# Shaping a minibinder against molybdopterin adenylyltransferase

The target was a molybdopterin adenylyltransferase from the Terrabacteria group, possibly a single domain of it. The site comprised the edge of a β-strand and its neighbouring helices and loops.

Target sequence: MIKIAVVTISDSASRGQRESTSDKVIAEMVKNIGSVESQIIIPDELDTIVECLQKLADENFMDIILTTGGTGLSPRDVTPEATYKVIDREIIGIPEKMRIETSKYSPNAILSRAVAGTRKDTLIINLPGSPKAVKECLGTILPVLVHTVDVIKGRVVRCGG

The 63-residue minibinder faced this site with two strands, their adjoining loops and its second helix.

Starting binder: MSKAAKYLLKLAKKEGIKVEVKESKNGIPYYYDAKPLKPGSMSNEEAFEEIERLFREAFKKFQ

Folding the sequences together gives this model.
């Protein structure tokens, strides 16, 4: 069973000022791929995000970490920078695909600074903050998530393509 | 640990939810791994929804 963590990065949600909904969308969309073992809400703080991602990968041994929020252009949007500090290797194609496919629905999709990469055997992917954008982005990559995890863990000798 | 974080831990335990609570460098509490204390007593999703509700209550109480 693929172990999945969902991390909401939102100052307002972390202060209890609004209900988190994008994480519920993510959990529903991935329920047939793996088990959501952790759902976490943290503030838009660089060190907090880094520590959270490291713990989930290194101590809780998650196969996939999906973040939502903090990928835009606001000065508080630091999820990509935190993710770069955590990953060993960047997977440029994942956020490229998400931006290209979702730009068909919103011209602002290209403003996303989302990152994807691996830390050892853990796949980490940044998703946008809104539920609608999450459905679009995650839906684009959902068909290949299982295969991507299998490749990272060395269960498949060769990727298709 | 802040009063809100301690209160959240107390409420979570009372509701049968296991949770790890931490604070950011700016003193903002957050939590990990909200799950039922007894497997099968509720779903993981139900535990998460309940802890999120309790967290909002704790934040309002200890602003």
């Amino acid at each position: 069973m693929i172990k999945i963590a969902v991390v909401t990065i939102s100052d307002s949600a972390s202060r209890g000022q609004r209900e988190s909904t994008s994480d519920k969308v993510i959990a529903e969309m991935v329920k047939n791929i793996g088990s959501v073992e952790s759902q976490i809400i943290i503030p838009d703080e660089l060190d907090t995000i880094v520590e959270c991602l490291q713990k989930l990968a290194d101590e809780n041994f998650m196969d996939i970490i999906l973040t939502t929020g903090g990928t835009g252009l606001s000065p508080r949007d630091v999820t990509p920078e935190a993710t770069y500090k955590v990953i060993d290797r960047e997977i440029i194609g994942i956020p490229e695909k998400m931006r290209i496919e979702t730009s068909k629905y919103s011209p602002n999709a290209i403003l996303s600074r989302a990152v994807a990469g691996t830390r050892k055997d853990t796949l980490i992917i940044n998703l946008p903050g809104s539920p609608k954008a999450v459905k679009e982005c995650l839906g684009t990559i959902l068909p290949v998530l299982v295969h991507t995890v299998d490749v990272i863990k060395g269960r498949v000798v060769r990727c298709g393509g | 640990m802040s009063k809100a974080a301690k209160y959240l831990l107390k409420l979570a335990k009372k509701e049968g939810i296991k949770v790890e609570v931490k604070e950011s460098k700016n003193g903002i509490p957050y939590y990990y791994d909200a799950k039922p204390l007894k497997p099968g007593s509720m779903s993981n999703e139900e535990a998460f929804e309940e802890i999120e509700r309790l967290f909002r209550e704790a934040f309002k109480k200890f602003q």

Nothing was measured in a lab: every structure and every effect was a computed prediction. Each candidate made several swaps in the baseline, the best binder so far, and was compared with it. Below, residues belong to the binder unless assigned to the target.

## Helix 2 and the first strand

Our model estimated that E20N, A47L, F55Q and F59A greatly boosted binding, and this candidate became the baseline. On helix 2, Phe55 had rested against target Ser14, Arg15 and Gly16, whereas Gln55 hydrogen-bonded to the backbone of target Ile41. An amide suits a strand edge, where backbone groups can lack partners. Ala59 still touched target Arg15, Asn20 gave up a salt bridge to target Lys55, and position 47 made no steady contact either way.

Elsewhere, Tyr31 gained a hydrogen bond to the backbone of target Gln39, and the Lys25 backbone gained one to target Glu45. Removing two bulky rings may have let the binder settle differently, although no swap could be credited alone.

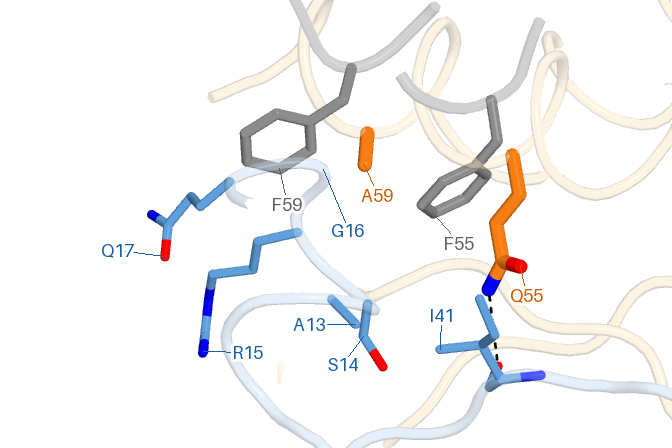
F55Q and F59A near target Arg15, Gly16 and Ile41, with old side chains gray, new ones orange and target residues blue. These views use one predicted model apiece and draw its polar contacts as dashes; some don't hold up in repeat predictions, and the text doesn't count them.

The S24N and K60N swaps were predicted to hurt binding badly. Ser24, on strand 1, had hydrogen-bonded to target Glu45, while Lys60, on helix 2, had lain against target Gly16. The candidate could not be placed reliably, so its new contacts were unknown. Asparagine may have been too long to reproduce the serine's bond.

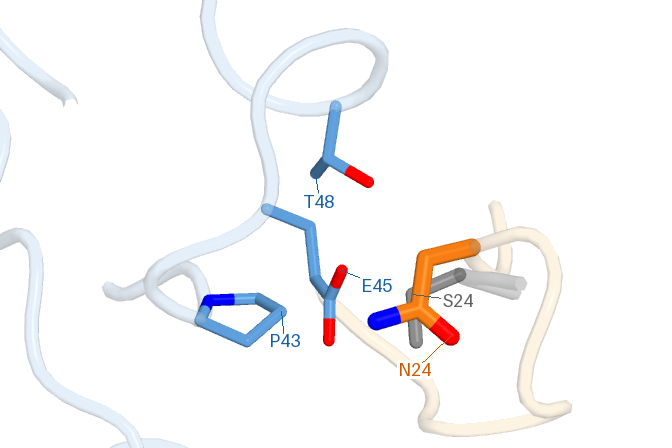
S24N beside target Pro43, Glu45 and Thr48.

For F48D, E52R, Q55F and A59F, all on helix 2, predicted affinity went sharply down. No dependable complex emerged. The swaps removed a ring lying along target Val36 to Gln39, reversed a charge paired with target Lys24, deleted the Gln55 amide and restored bulk beside target Arg15. Any of these could have contributed.

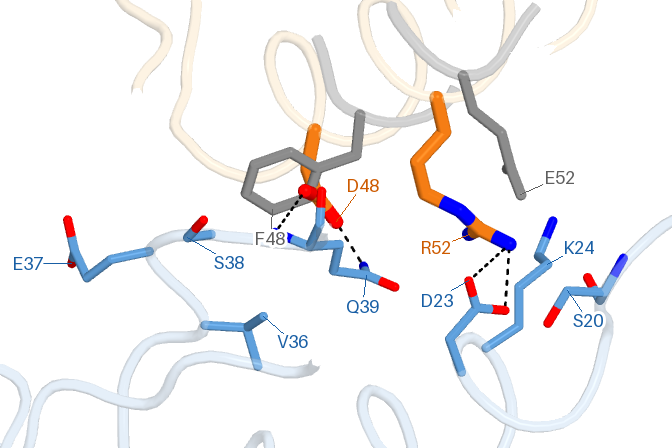
E52R and F48D with target Asp23, Lys24 and Val36 to Gln39.

## Both flanks of the target's strand

Relative to the baseline, Y30L, Y32W and E52D made the modelled interaction weaker. On strand 2, Tyr30 had touched target Ile42 and Thr48 and hydrogen-bonded to target Glu51; Leu30 kept only the isoleucine contact. Trp32 met target Lys55 as the tyrosine had, while Asp52 lost the salt bridge to target Lys24. Shorter reach at positions 30 and 52 was a plausible cause.

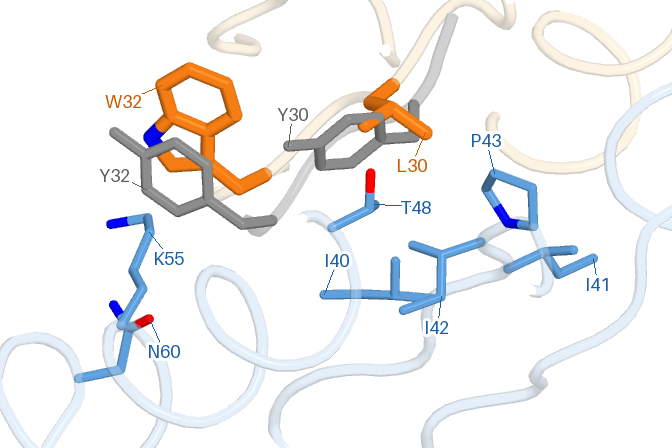
Y30L and Y32W among target Ile40, Ile42, Thr48 and Lys55.

Per the model, D33N, F48Y and E52A probably enhanced recognition of the target, and all three were carried forward. Asp33, in a loop, had only grazed target Asn60, but Asn33 hydrogen-bonded to it. Tyr48 kept a ring against target Ser38 and Gln39 and added hydrogen bonding to the backbone of target Val36, Glu37 and Ser38, which phenylalanine's side chain cannot offer.

Ala52 surrendered the salt bridge to target Lys24 but also removed a negative charge close to target Asp23. The gains apparently outweighed both that lost bridge and another, between Lys25 and target Asp47.

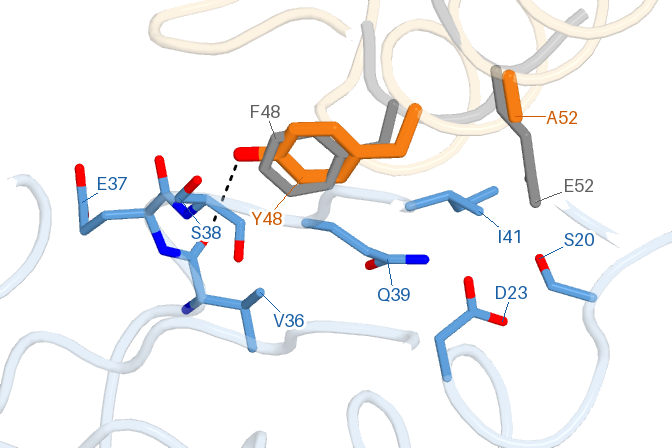
F48Y and E52A near target Asp23, Val36 to Gln39 and Ile41.

With N33Y and Y48W, the binder was expected to bind the target worse. Tyr33 only brushed target Ile40 and Asn60, losing the hydrogen bond to the latter. Trp48 still covered target Glu37 to Gln39 but no longer bonded to the backbone. Larger rings seemed a poor exchange for well-placed polar groups.

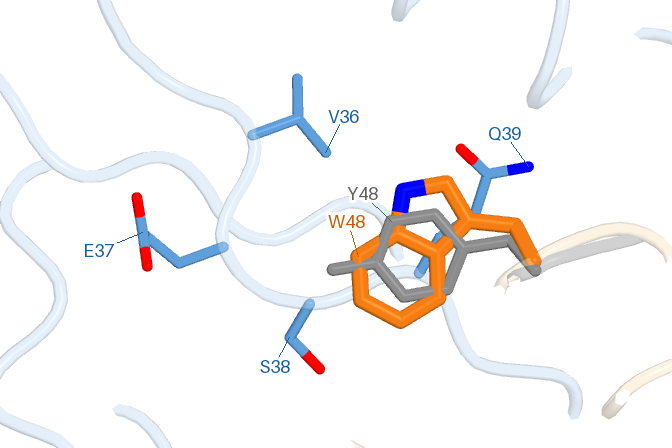
Y48W alongside target Val36 to Gln39.

Our model estimated that K22R, Q55L, R56Y and Q63L greatly diminished binding. The candidate's position on the target was uncertain. Arg22 preserved a positive charge, but tyrosine could not replace the salt bridge from Arg56 to target Glu19. Nor could leucines supply the hydrogen bonds that Gln55 and Gln63 had made to the backbone of target Ile41 and Arg15, respectively.

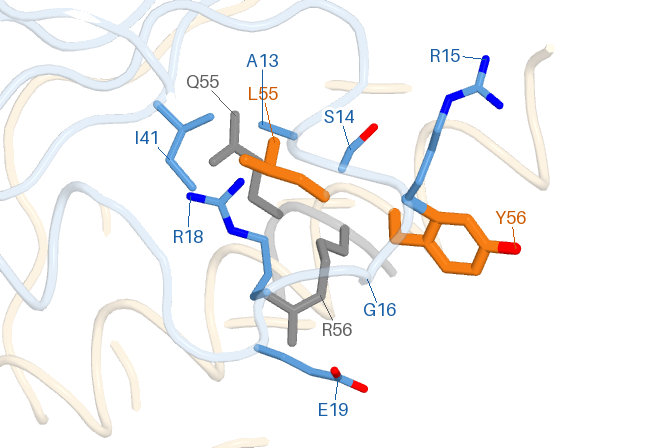
R56Y and Q55L near target Gly16, Glu19 and Ile41.

The K22F and Y32L swaps were predicted to help binding, and both entered the baseline. Lys22, on strand 1, had paired with target Glu51 but also sat near the like charge of target Lys55, which Phe22 merely grazed. Leu32 kept the tyrosine's contact with target Lys55 and added target Ile40, a natural partner for an aliphatic side chain.

Lys25 also regained its bridge to target Asp47, and Tyr30 reached target Cys52. Better nonpolar fit, less repulsion or both could have explained the gain.

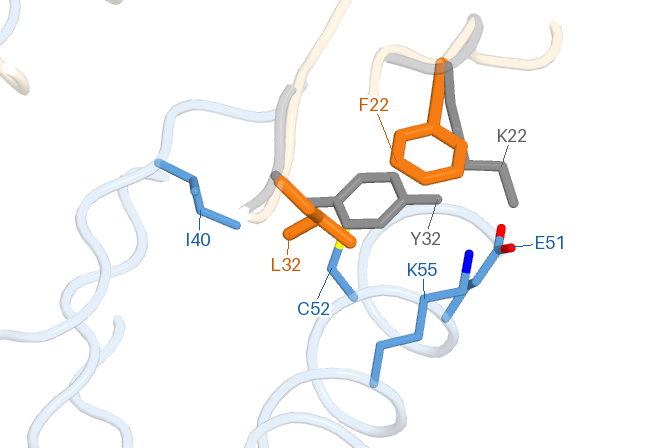
Y32L and K22F with target Ile40, Glu51, Cys52 and Lys55.

## Around target Arg15 and the acidic patch

For N44G, A52F, R56G and K60L, computed affinity went down. Phe52 reached target Ala13, Gly16, Arg18 and Ile41, where alanine had hardly touched anything. However, Gly44 lost a hydrogen bond to the backbone of target Val36, Gly56 lost the bridge to target Glu19, and Leu60 left target Gly16. Glycines may also have loosened helix 2, and the added packing was evidently not enough to compensate.

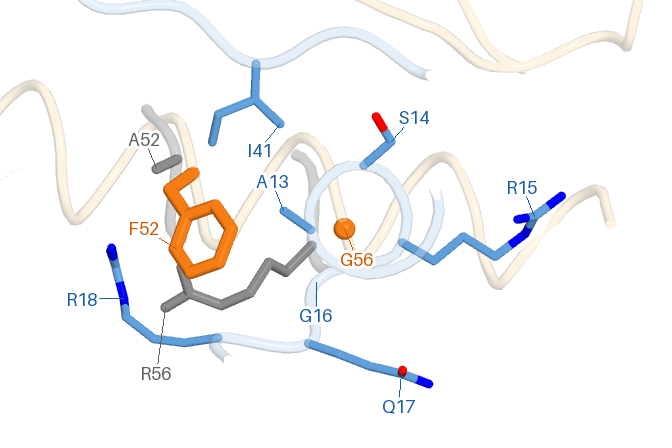
R56G and A52F beside target Ala13 to Arg18 and Ile41.

Compared with the baseline, K25E, I28F, Y31F and N33S made the predicted interaction far weaker. In the loop between the strands, Glu25 kept its backbone bond to target Glu45 but could not form a salt bridge with target Asp47. On strand 2, Phe28 retained target Ser14 and Pro43 but lost target Arg15. Phe31 and Ser33 lost their hydrogen bonds to target Gln39 and Asn60, respectively. Much packing survived, which suggested that the polar losses mattered.

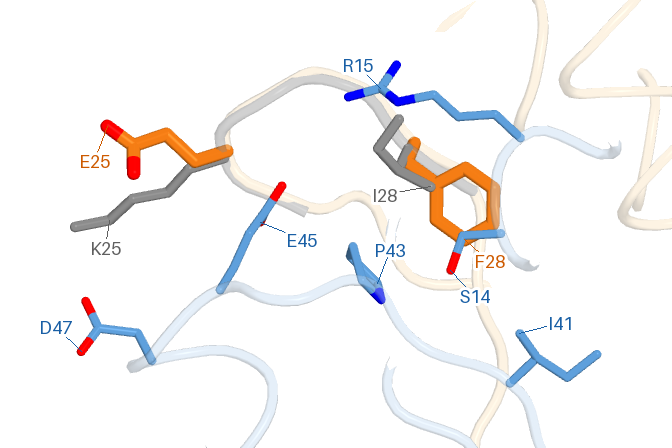
I28F and K25E near target Arg15, Pro43, Glu45 and Asp47.

Per the model, K25E, Y30D, Y31G and A59I probably impaired recognition severely. No trustworthy arrangement was found. Strand 2 lost the rings that had covered target Ile40, Ile42, Thr48 and Cys52, and position 59 grew beside target Arg15. The two new carboxylates were also likely to be unwelcome near target Glu45, Asp47 and Glu51.

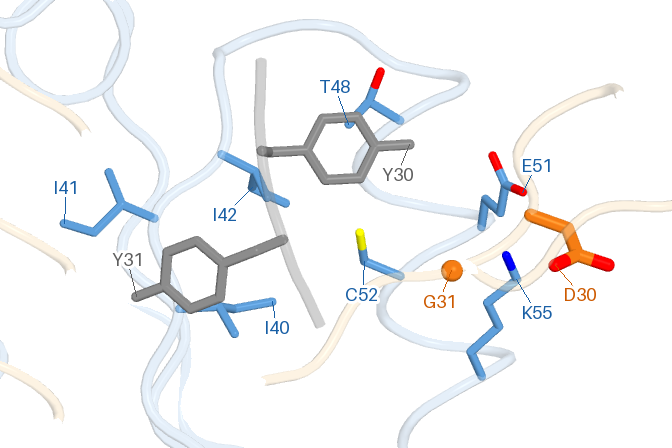
Y30D and Y31G, overlaid on the baseline's pose, with target Ile40, Ile42, Thr48 and Cys52.

## The target's backbone at Ile41

With G16N, N33R and Q55F, the binder was expected to bind far worse. Loop position 16 had no steady contact before or after, and Arg33 lost the hydrogen bond to target Asn60. Phe55 traded the bond to the backbone of target Ile41 for glancing contact with target Ser14 to Gly16. This supported a preference for glutamine at position 55, without isolating it.

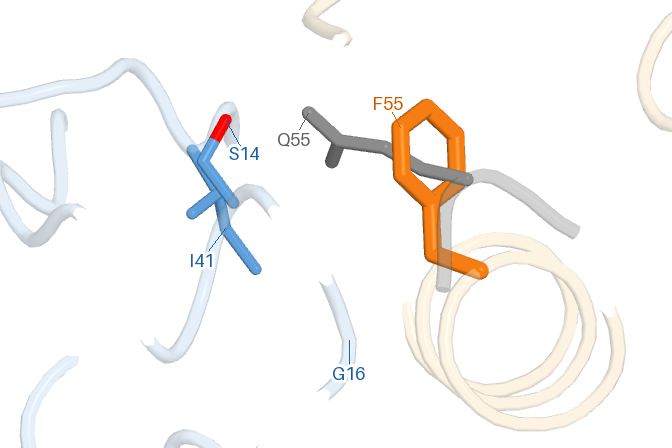
Q55F beside target Ser14, Gly16 and Ile41.

Our model estimated that N26D, Y31F, Q55R and Q63N sharply reduced binding. With no reliable placement, only the old contacts offered clues. Asn26 had hydrogen-bonded to target Glu45, which aspartate might repel. Tyr31, Gln55 and Gln63 had all bonded to target backbone, and their replacements either lacked the polar group or changed its reach.

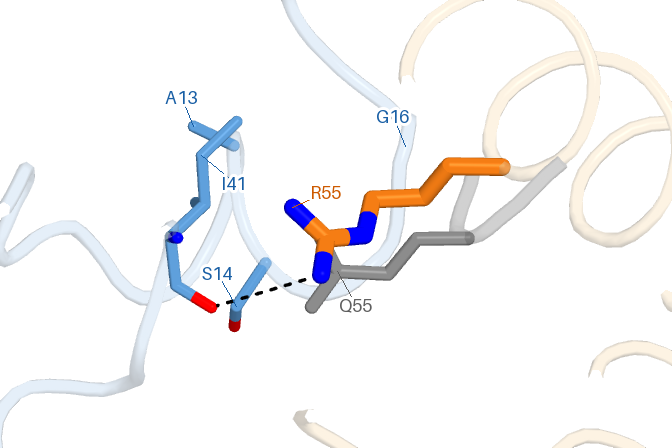
Q55R near target Ala13, Ser14, Gly16 and Ile41.

## Target Val36 to Gln39 and the rim of the site

The Y48F, Q55F, R56Q and K60D swaps were predicted to hurt binding severely. The bound geometry remained unresolved. Helix 2 lost a hydroxyl and an amide that had bonded to the target's backbone, along with the charge that had paired with target Glu19. Asp60 made the helix more negative still, plausibly a poor match for that glutamate.

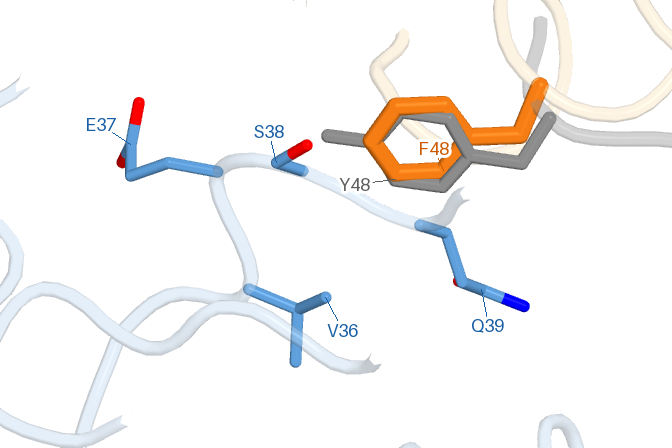
Y48F alongside target Val36 to Gln39.

For K25Q, Y30M and N44A, predicted affinity fell steeply. The complex was too uncertain to read new contacts from. Glutamine lacked the charge that had paired with target Asp47, and alanine lacked the amide that had bonded to target Val36. Flexible methionine may also have covered target Ile42, Thr48 and Cys52 less well than a flat ring.

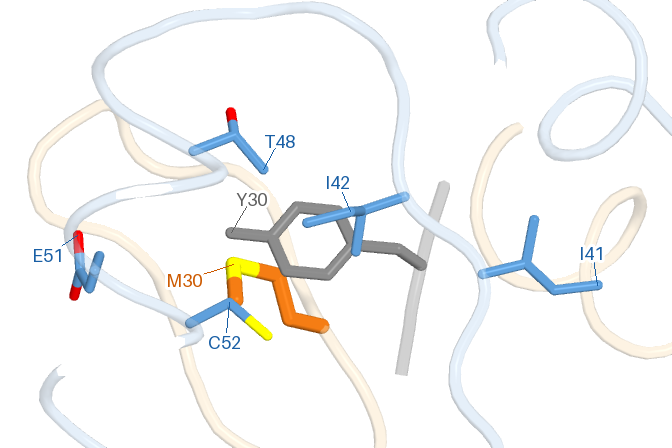
Y30M among target Ile42, Thr48, Glu51 and Cys52.

Relative to the baseline, Y48K, E49R and Q63R made the modelled interaction much weaker. No convincing fit emerged. Lys48 removed the ring and hydroxyl that had engaged the target's strand, and Arg63 replaced an amide bonded to target Arg15. Glu49 had sat near target Glu19 while bridging to target Lys24, so reversing its charge might have relieved one repulsion only to create another.

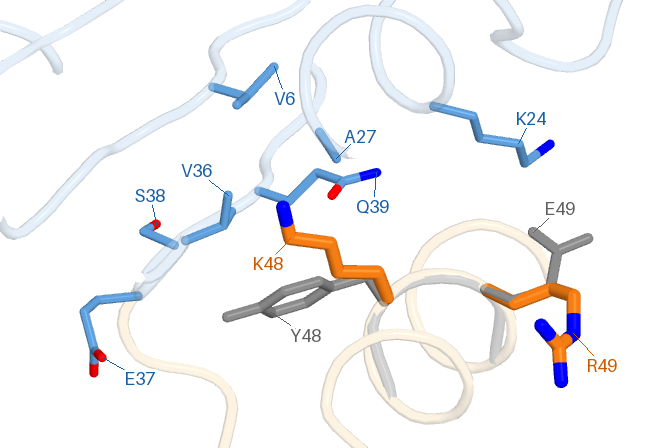
Y48K and E49R, overlaid on the baseline's pose, with target Lys24 and Val36 to Gln39.

Per the model, S24F, K25R, I28Q and A59K probably caused a large loss of recognition. The binding mode could not be settled. Arg25 conserved its charge, but Phe24 lacked the hydroxyl for target Glu45, and Gln28 put a polar group where isoleucine had met target Ser14, Arg15 and Pro43. Lys59 risked repelling that same arginine.

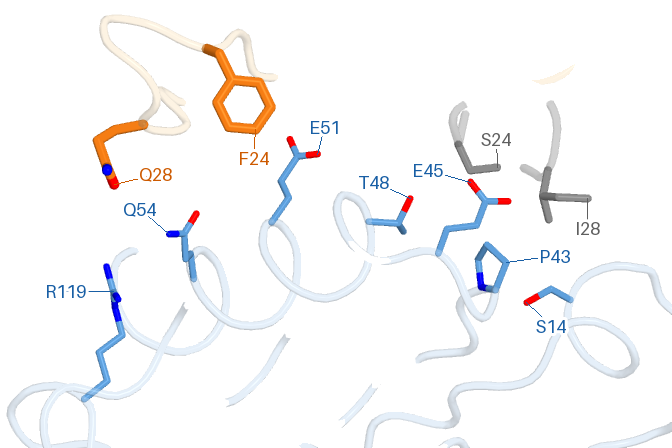
S24F and I28Q, overlaid on the baseline's pose, with target Ser14, Pro43, Glu45 and Thr48.

With Y48R, R56E and Q63N, the binder was expected to bind much worse. Its position was again unreliable. Arginine probably could not mimic the fit of Tyr48 along the target's strand, Glu56 set a like charge where target Glu19 had found a partner, and Asn63 may have fallen short of the backbone of target Arg15.

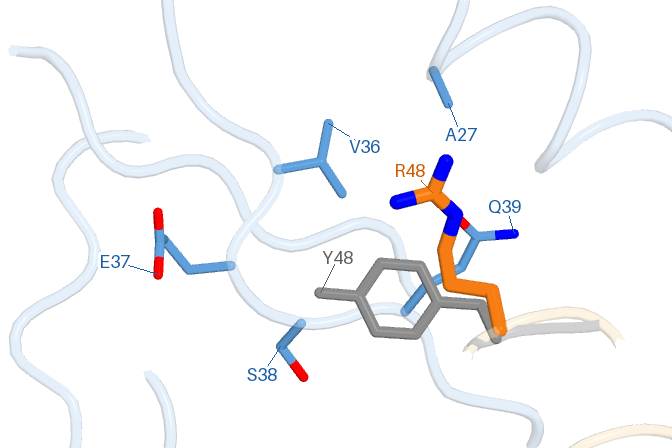
Y48R near target Ala27 and Val36 to Gln39.

## The whole interface

The best design overall was the baseline reached with K22F and Y32L, which also carried E20N, D33N, A47L, F48Y, E52A, F55Q and F59A. Its interface was modelled with confidence, and it was predicted to bind far better than the start.

Final binder: MSKAAKYLLKLAKKEGIKVNVFESKNGIPYYLNAKPLKPGSMSNEELYEEIARLQREAAKKFQ

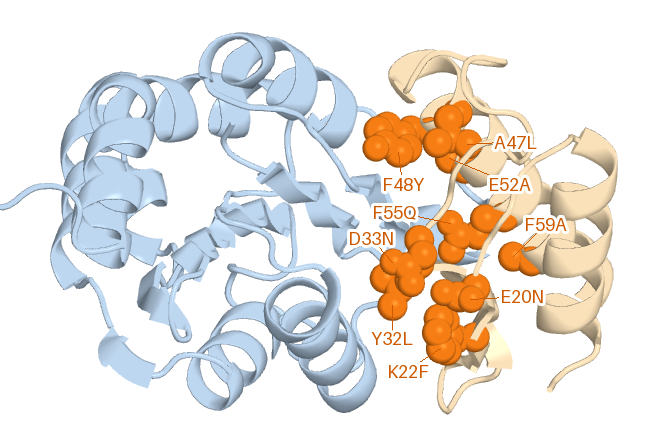
The final complex, with the target pale blue, the binder pale orange and side chains that differ from the start as orange spheres.

Because swaps always came in groups, the preferences at individual positions remained inferences. The predictions favored side chains that hydrogen-bonded to the target's backbone along its strand: Tyr48 at target Val36 to Ser38 and Gln55 at target Ile41, supported by Tyr31 and Asn44. Beside these, they favored packing from Ile28, Tyr30 and Leu32, and small residues at positions 52 and 59.

At the rim, the favored design set positive Lys25 and Arg56 against target Asp47 and Glu19, and negative Glu49 against target Lys24. Neutral polar residues completed it: Ser24 and Asn26 for target Glu45, Asn33 for target Asn60, and Gln63 for the backbone of target Arg15. The predictions disfavored charged residues at position 48, hydrophobic or positive ones at 55, loss of the ring at 30, acids facing the target's acids, and extra bulk gained at the cost of hydrogen bonds.